# A nanobody against a bacterial DUF5655 domain-containing protein

Target sequence: MPTASNKMIGDFSGKPASAAMYTAIESYVMSLGAVTKHLTAQVSFSVNRKFLWVWAYEKTADGTLFLNVRLDRSMEDPHFHRVDQVSANRWNHHVVVKTMEAAESGWLRDLIRAGHEFAAQ

Starting nanobody, numbered sequentially along the chain: QVQLVESGGGLVQAGGSLRLSCAASGITSDIFGDAWYRQDPGKQRALVARIYFFGETDYDDSVKGRFTISRDNAKNTVHLQMNSLKPEDTAVYYCNAQDWDDDAEYWGQGTQVTVSS

Predicted starting complex, target first:
Amino acid sequence: MPTASNKMIGDFSGKPASAAMYTAIESYVMSLGAVTKHLTAQVSFSVNRKFLWVWAYEKTADGTLFLNVRLDRSMEDPHFHRVDQVSANRWNHHVVVKTMEAAESGWLRDLIRAGHEFAAQ
Amino acid sequence: QVQLVESGGGLVQAGGSLRLSCAASGITSDIFGDAWYRQDPGKQRALVARIYFFGETDYDDSVKGRFTISRDNAKNTVHLQMNSLKPEDTAVYYCNAQDWDDDAEYWGQGTQVTVSS
């Protein structure tokens, strides 16, 4: 059972800045090809496996989004809020996006593309 | 394939305290969020407390200021500290976890909390 406080973040109607940032991210990730979007407790994206999760909590300020990008390797970068190994060859890379500039950044797009390449394998 | 095991329930006098623990095993670094629910006879499970992946918490109004949820990432354990217990807190308490891969929910077996007047 998804809980009421794990709202479906694909509906950002109450957070217009977050919605705009999400749309920019969605547009880019869908342009990579063969991507399936999933709407559950978070918005997630897959090819042969899931590689990108996007969400916000009810109390998260407008203009903040949380991202998790899964890769088959760990990366070190000051942009990551947190990197967790989740299995022998899977790492979750967490990014907090707080501006439209960051949401459209080449850095974030490169990260999402790396996730897509991992998911396509 | 996460398994959750609750402990720490029991009988306590009103005004007392209990600490519930929920130990997770299996692929536990894959858990997105954790919660405690309670179940009264004949009713659906109701949220008591939740802790999100980055530590934000949420509580049912009836327990605010009395109960505290916390997570020990090193031990893969979630706790519910229950202070100032009242007879109306009597219920079966279940821990719940949701993972990233499947959006699946996992439930423990439940632990009985009984608060005597």
């Amino acid at each position: 059972m998804p809980t009421a406080s794990n709202k479906m973040i694909g509906d950002f109607s109450g957070k217009p800045a977050s919605a705009a940032m999400y749309t920019a991210i969605e547009s880019y990730v869908m342009s990579l090809g063969a991507v399936t979007k999933h709407l559950t407790a978070q918005v997630s994206f897959s090819v042969n496996r899931k590689f990108l999760w996007v969400w916000a909590y009810e109390k998260t300020a407008d203009g903040t989004l949380f991202l998790n990008v899964r890769l088959d390797r760990s990366m070190e970068d000051p942009h990551f809020h947190r990197v967790d190994q989740v299995s022998a060859n899977r790492w979750n890379h967490h990014v907090v996006v707080k501006t439209m500039e960051a949401a459209e950044s080449g850095w974030l797009r490169d990260l999402i593309r790396a996730g897509h390449e991992f998911a396509a394998q | 394939q996460v398994q959750l095991v609750e402990s720490g329930g029991g009988l306590v006098q009103a005004g007392g305290s209990l600490r519930l623990s929920c130990a997770a095993s299996g692929i536990t670094s894959d858990i997105f969020g954790d919660a405690w629910y309670r179940q009264d006879p004949g009713k659906q499970r109701a949220l008591v407390a939740r802790i999100y992946f980055f530590g934000e918490t949420d509580y049912d109004d009836s327990v605010k200021g009395r109960f505290t949820i916390s997570r020990d990432n090193a031990k893969n354990t979630v706790h519910l500290q229950m202070n100032s217990l009242k007879p109306e807190d009597t219920a079966v308490y279940y821990c719940n976890a949701q993972d990233w891969d499947d959006d699946a929910e996992y439930w423990g077996q439940g632990t009985q909390v009984t608060v005597s007047s």

All structures and effects on binding described here were computed predictions, not measurements.

## CDR2 and the aspartates of CDR3

The first variant carried F53Y in the binder's CDR2, where phenylalanine rested against target R82 and H94. Binding was predicted to be about the same, so the starting design remained the incumbent, the design to beat. Tyrosine kept that packing and hydrogen-bonded to target D84 and H94, but the salt bridge from binder D103 to target K50 disappeared, perhaps offsetting the gain.

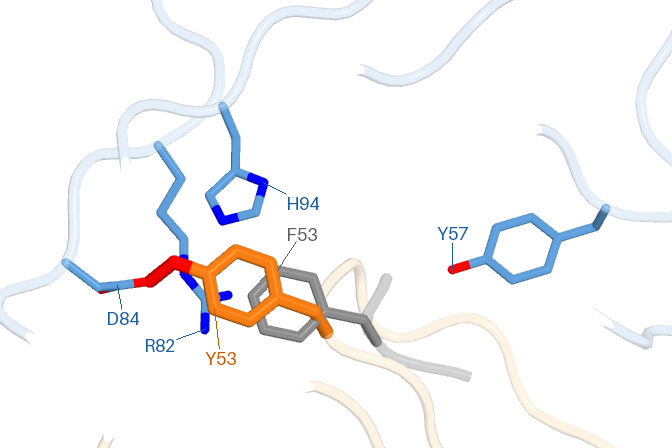
F53Y with target Y57, R82, D84 and H94, showing the old side chain in gray, the new one in orange and the target in blue. Only one of the repeated predictions is pictured each time, with dashes for its possible hydrogen bonds; the discussion ignores those that don't recur across predictions.

D58Y replaced a CDR2 aspartate that only grazed target K59. The computed verdict was roughly neutral, and the mutation was not kept. The tyrosine found no lasting partner, suggesting that this position lay at the margin of the interface.

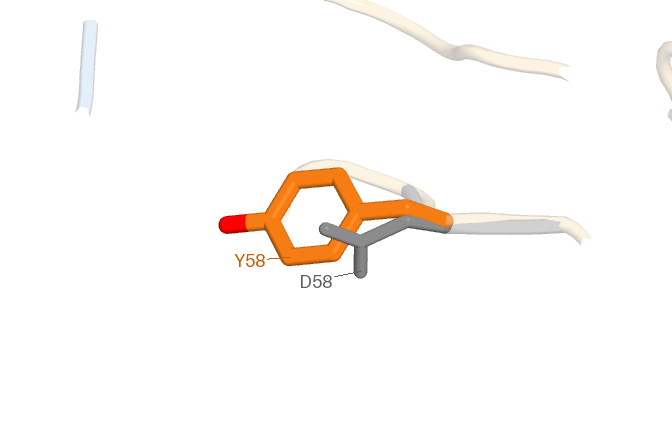
D58Y, with the old binder overlaid on the new pose and no target residue near enough to draw.

D103L removed a CDR3 carboxylate that paired with target K50, from a side chain that also hydrogen-bonded to and leaned on target T40. The modelled interaction weakened, and the variant was dropped. It could not be placed reliably on the target. Leucine offers neither charge nor hydrogen bonding, which probably suited this polar patch poorly.

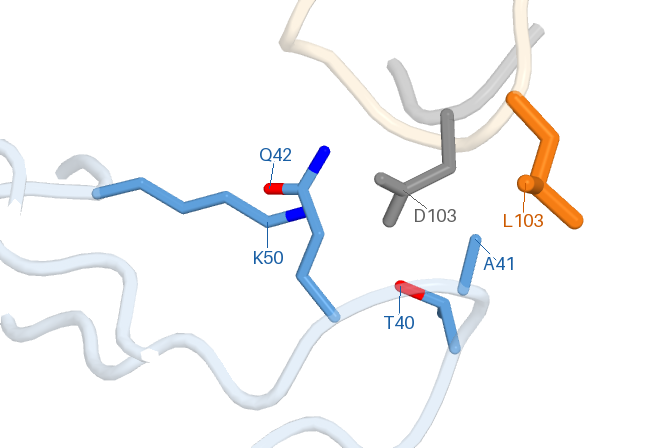
D103L with target T40, A41, Q42 and K50.

F53L and D101E together changed the ring against target R82 and H94 and the CDR3 aspartate paired with target R70. The prediction left binding about unchanged, and the incumbent stayed. Leucine covered the same residues and glutamate kept the salt bridge, so nonpolar bulk at 53 and an acid at 101 apparently sufficed.

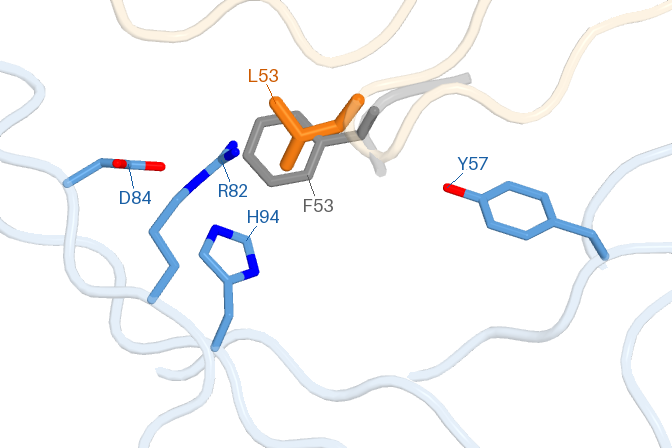
F53L with target Y57, R82, D84 and H94.

## CDR1 and the neighboring loops

D30G removed the CDR1 side chain that also formed a salt bridge with target R70. The predicted effect was neutral, and the mutation was set aside. Glycine merely brushed target V86. This salt bridge seemed dispensable, possibly because binder D101 could satisfy R70.

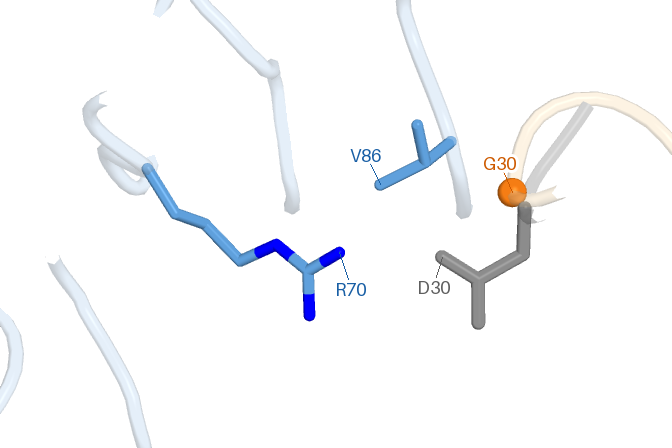
D30G with target R70 and V86.

F32I and F54N exchanged two aromatic residues: F32 lay against target Q42, and F54 against target F66, H81 and H94. Modelled binding weakened, and the pair was discarded. No dependable arrangement emerged. A small polar asparagine plausibly matched the aromatic patch badly, although F32I could also have contributed.

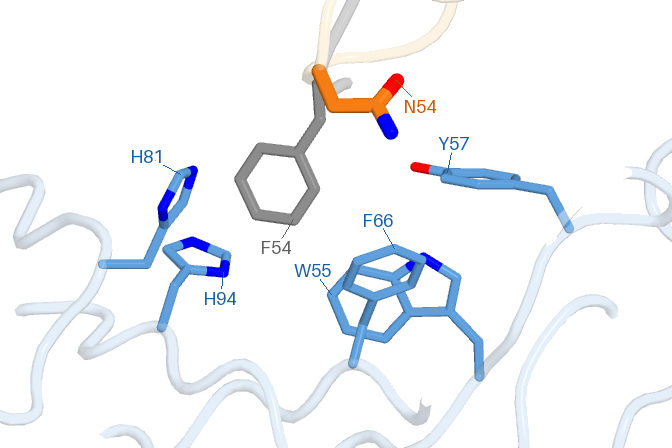
F54N overlaid on the earlier design's pose, with target W55, Y57, F66, H81 and H94.

F54V changed that same ring, alongside E56H at a glutamate in faint contact with target Y57. Binding was expected to suffer, so the incumbent stood. The placement was again uncertain. Valine is nonpolar but may have been too short to replace the ring, though neither F54 mutation was tested alone.

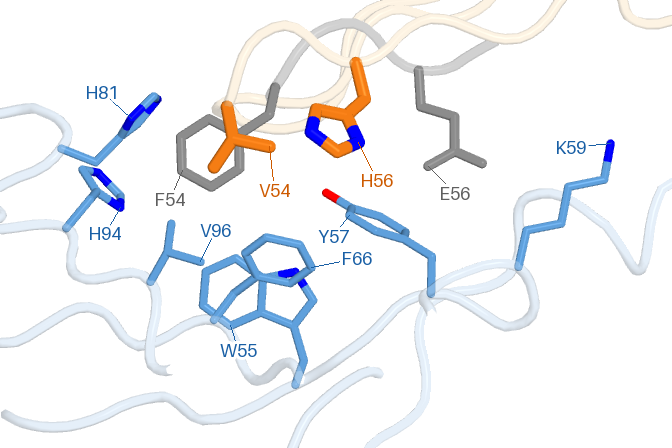
F54V and E56H with target W55, Y57, K59, F66, H81, H94 and V96.

S29V and D30E altered the serine that hydrogen-bonded to the backbone of target Q85 and V86, and the aspartate paired with target R70. The computed verdict was unfavorable, and both were dropped. The model gave no trustworthy complex. Since position 30 had tolerated glycine, losing the hydroxyl at 29 was a reasonable suspect, but the longer glutamate might also have fitted badly.

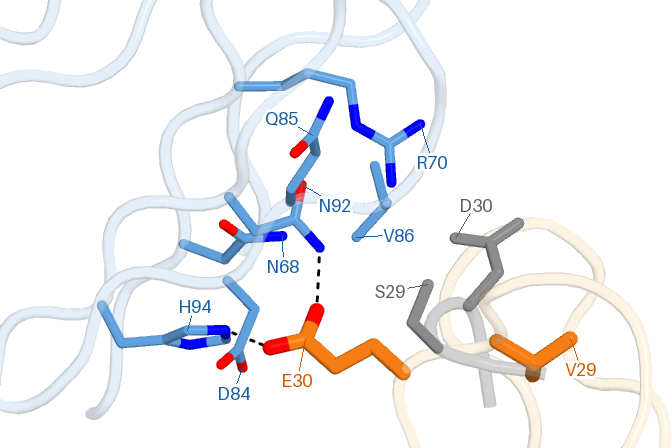
S29V and D30E with target N68, R70, D84, Q85, V86, N92 and H94.

R50Q changed a CDR2 arginine that skimmed target S5, while D101T removed an acid paired with target R70. The predicted interaction weakened, and the starting design remained the incumbent. The binding geometry was unresolved. Threonine cannot form the salt bridge that glutamate had preserved, a likely cost, although R50Q was not ruled out.

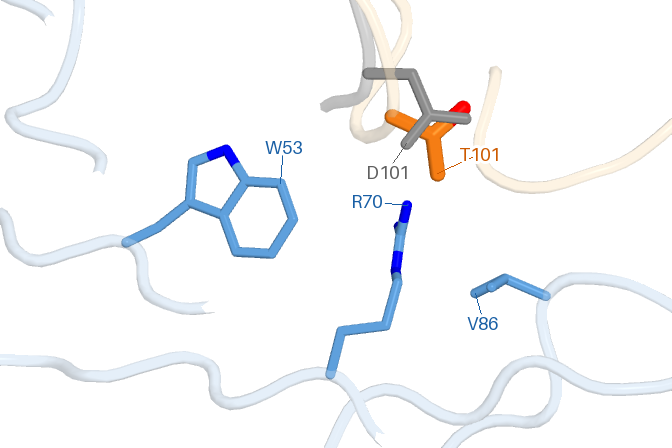
D101T overlaid on the earlier design's pose, with target W53, R70 and V86.

S29T added a methyl group to the serine bonded to the backbone of target Q85 and V86. Predicted binding strengthened, and this variant became the incumbent. The binder settled differently: T29 touched those residues only lightly, while binder D30 met target V86 and binder F32 and Y52 reached target M8. The benefit probably came from this repositioning, since the contacts of T29 itself did not explain it.

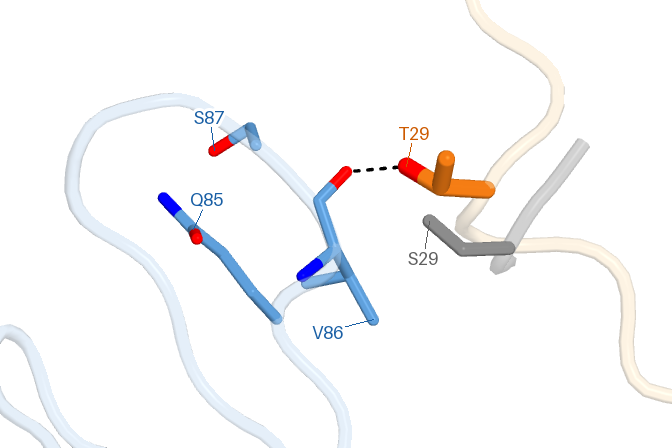
S29T with target Q85, V86 and S87.

T29F was then combined with F53Y, at a ring that now contacted target W55 as well as R82 and H94. The computed verdict was strongly unfavorable, and the S29T design was retained. No reliable docking resulted. Because F53Y had been tolerated earlier, albeit in another pose, a bulky ring crowding the target strand at Q85 and V86 was the likelier cause.

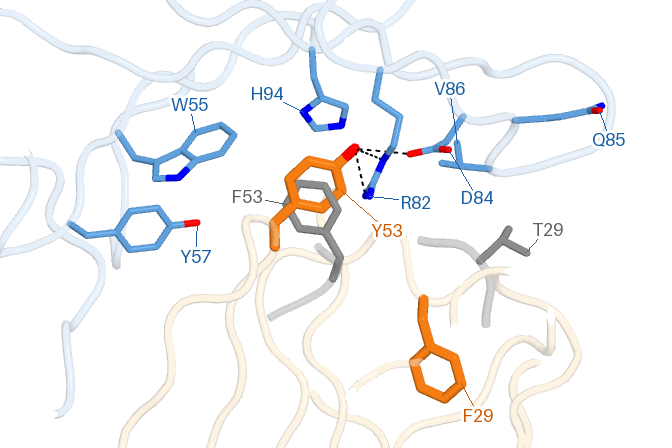
T29F and F53Y with target W55, Y57, R82, D84, Q85, V86 and H94.

## The target's aromatic face

E56V and W100F came together. Binder E56 had slight contact with target N6, while W100 in CDR3 lay against target W53, W55, N68 and H94 and made a backbone hydrogen bond to W53. The modelled interaction was greatly strengthened, and both mutations entered the incumbent. F100 kept those contacts and added target Q42, V56 settled against target Y57, and binder F54 reached target V96. A smaller ring may have seated better, and valine may have suited the face of Y57, but their contributions were not separated.

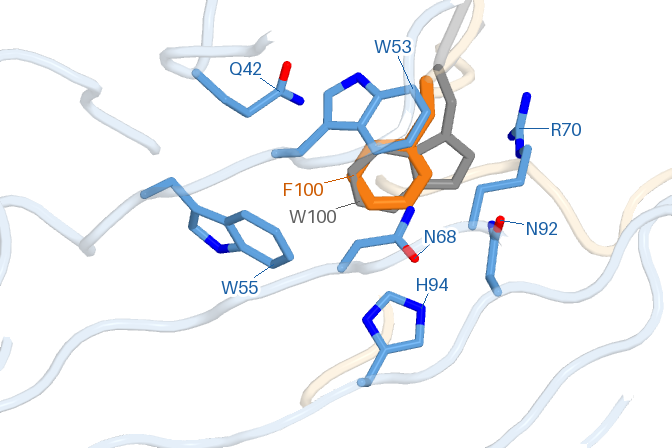
W100F with target Q42, W53, W55, N68, R70, N92 and H94.

D58P replaced an aspartate now resting on target S5, and F100W restored the larger ring beside target W53 and W55. Predicted binding fell sharply, and neither was kept. The complex could not be modelled with confidence. The reversal may have undone a better fit, or proline may have distorted the backbone at the end of CDR2.

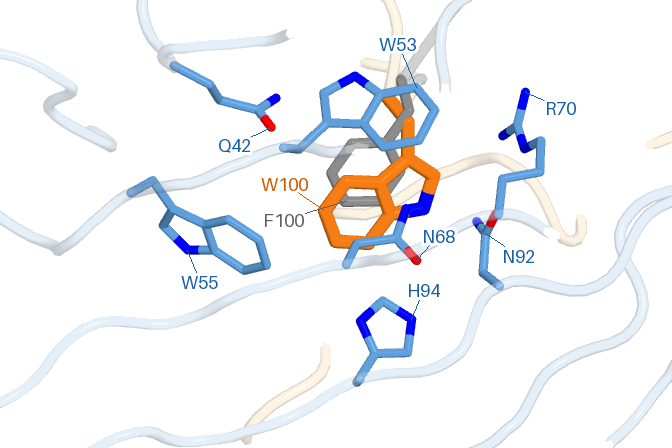
F100W with target Q42, W53, W55, N68, R70, N92 and H94.

F53E put an acid in place of the ring against target R82 and H94. The computed verdict was strongly unfavorable, leaving the incumbent in place. Yet glutamate kept the packing, formed a salt bridge with R82, and hydrogen-bonded to H94 and, through the backbone, to target Y57. Since tyrosine and leucine had been tolerated, these bonds probably failed to repay the cost of burying a charge and losing nonpolar surface.

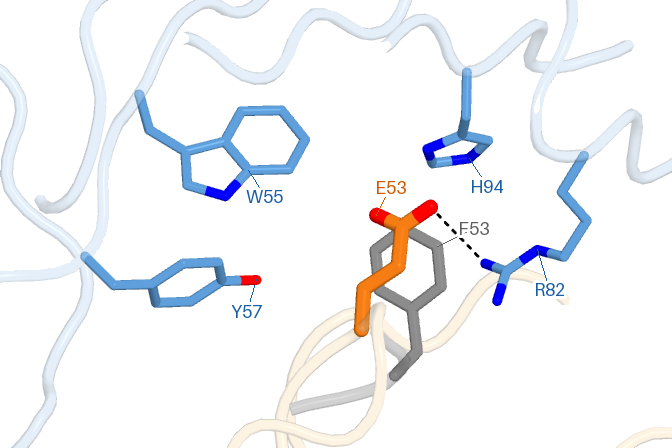
F53E with target W55, Y57, R82 and H94.

F100W returned with D101Y, changing both the ring beside target W53 and W55 and the acid paired with target R70. The modelled interaction was much weaker, and the variant was discarded. The binder rearranged: Y101 took over much of the aromatic site, W100 moved to target M8 and A41, and binder D102 paired with R70. Binder D30 ended up near target D84. Competition between adjacent rings, and repulsion between those aspartates, may explain the loss.

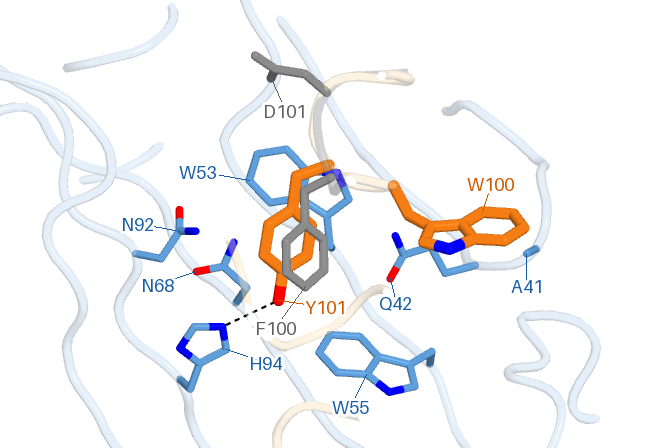
F100W and D101Y with target A41, Q42, W53, W55, N68, N92 and H94.

## The polar rim

D30N neutralized an aspartate that paired with target R70, touched V86 and hydrogen-bonded to N92, while D58E lengthened the acid beside target S5. Predicted binding improved, and both mutations were kept. N30 hydrogen-bonded to R70 and N92 and stayed against V86, while binder D103 gained contact with target A41. Binder E58 sat near the target's own E58, a repulsive pairing that did not explain the gain. The amide seemed the likelier help, but it was not tested alone.

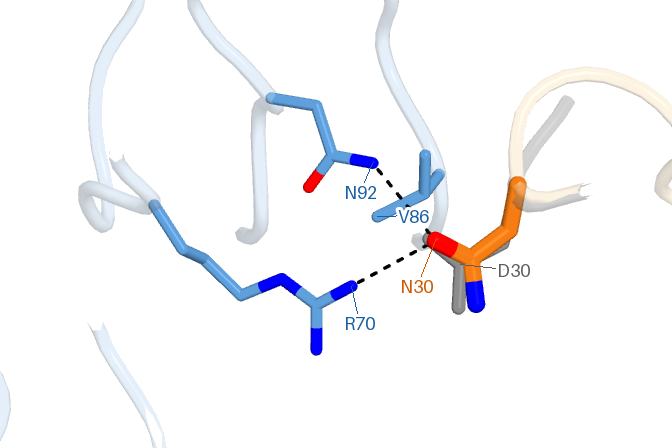
D30N with target R70, V86 and N92.

## What the target wants from a binder

That variant was the best overall, carrying S29T, D30N, E56V, D58E and W100F. Its interface was confidently modelled, and its predicted binding was far better than that of the starting design.

Final sequence: QVQLVESGGGLVQAGGSLRLSCAASGITTNIFGDAWYRQDPGKQRALVARIYFFGVTEYDDSVKGRFTISRDNAKNTVHLQMNSLKPEDTAVYYCNAQDFDDDAEYWGQGTQVTVSS

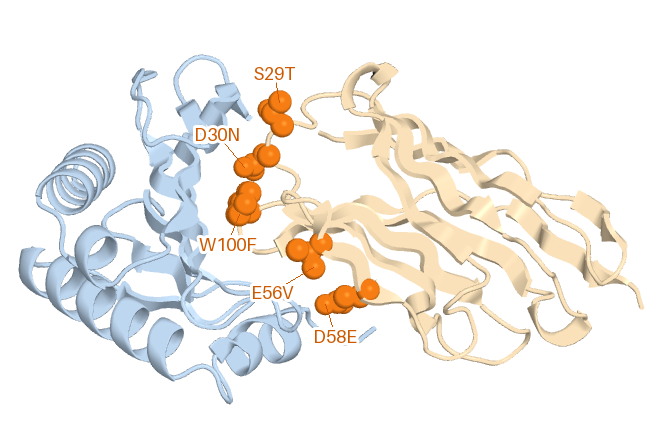
The final complex, with the target in pale blue, the binder in pale orange and side chains that differ from the start as orange spheres.

The predictions favored a nonpolar core. Binder F100 covered target Q42, W53, W55 and H94, while F54 met target W55, Y57, F66, H81 and V96. Position 53 suited an aromatic residue or leucine against target R82 and H94, and V56 joined binder Y52 against target Y57.

Around that core, they favored a small hydroxyl-bearing residue at 29, where threonine finally hydrogen-bonded to the backbone of target Q85, and asparagine at 30 beside target R70 and N92. Acids suited CDR3, with D101 paired to target R70, D102 to K50, and D103 hydrogen-bonded to the backbone of A41.

The clearest things to avoid, by these predictions, were a negative charge at 53 and leucine at 103. Paired mutations also argued, less firmly, against a bulky residue at 29, a small one at 54, proline at 58, a return to tryptophan at 100 and loss of the acid at 101.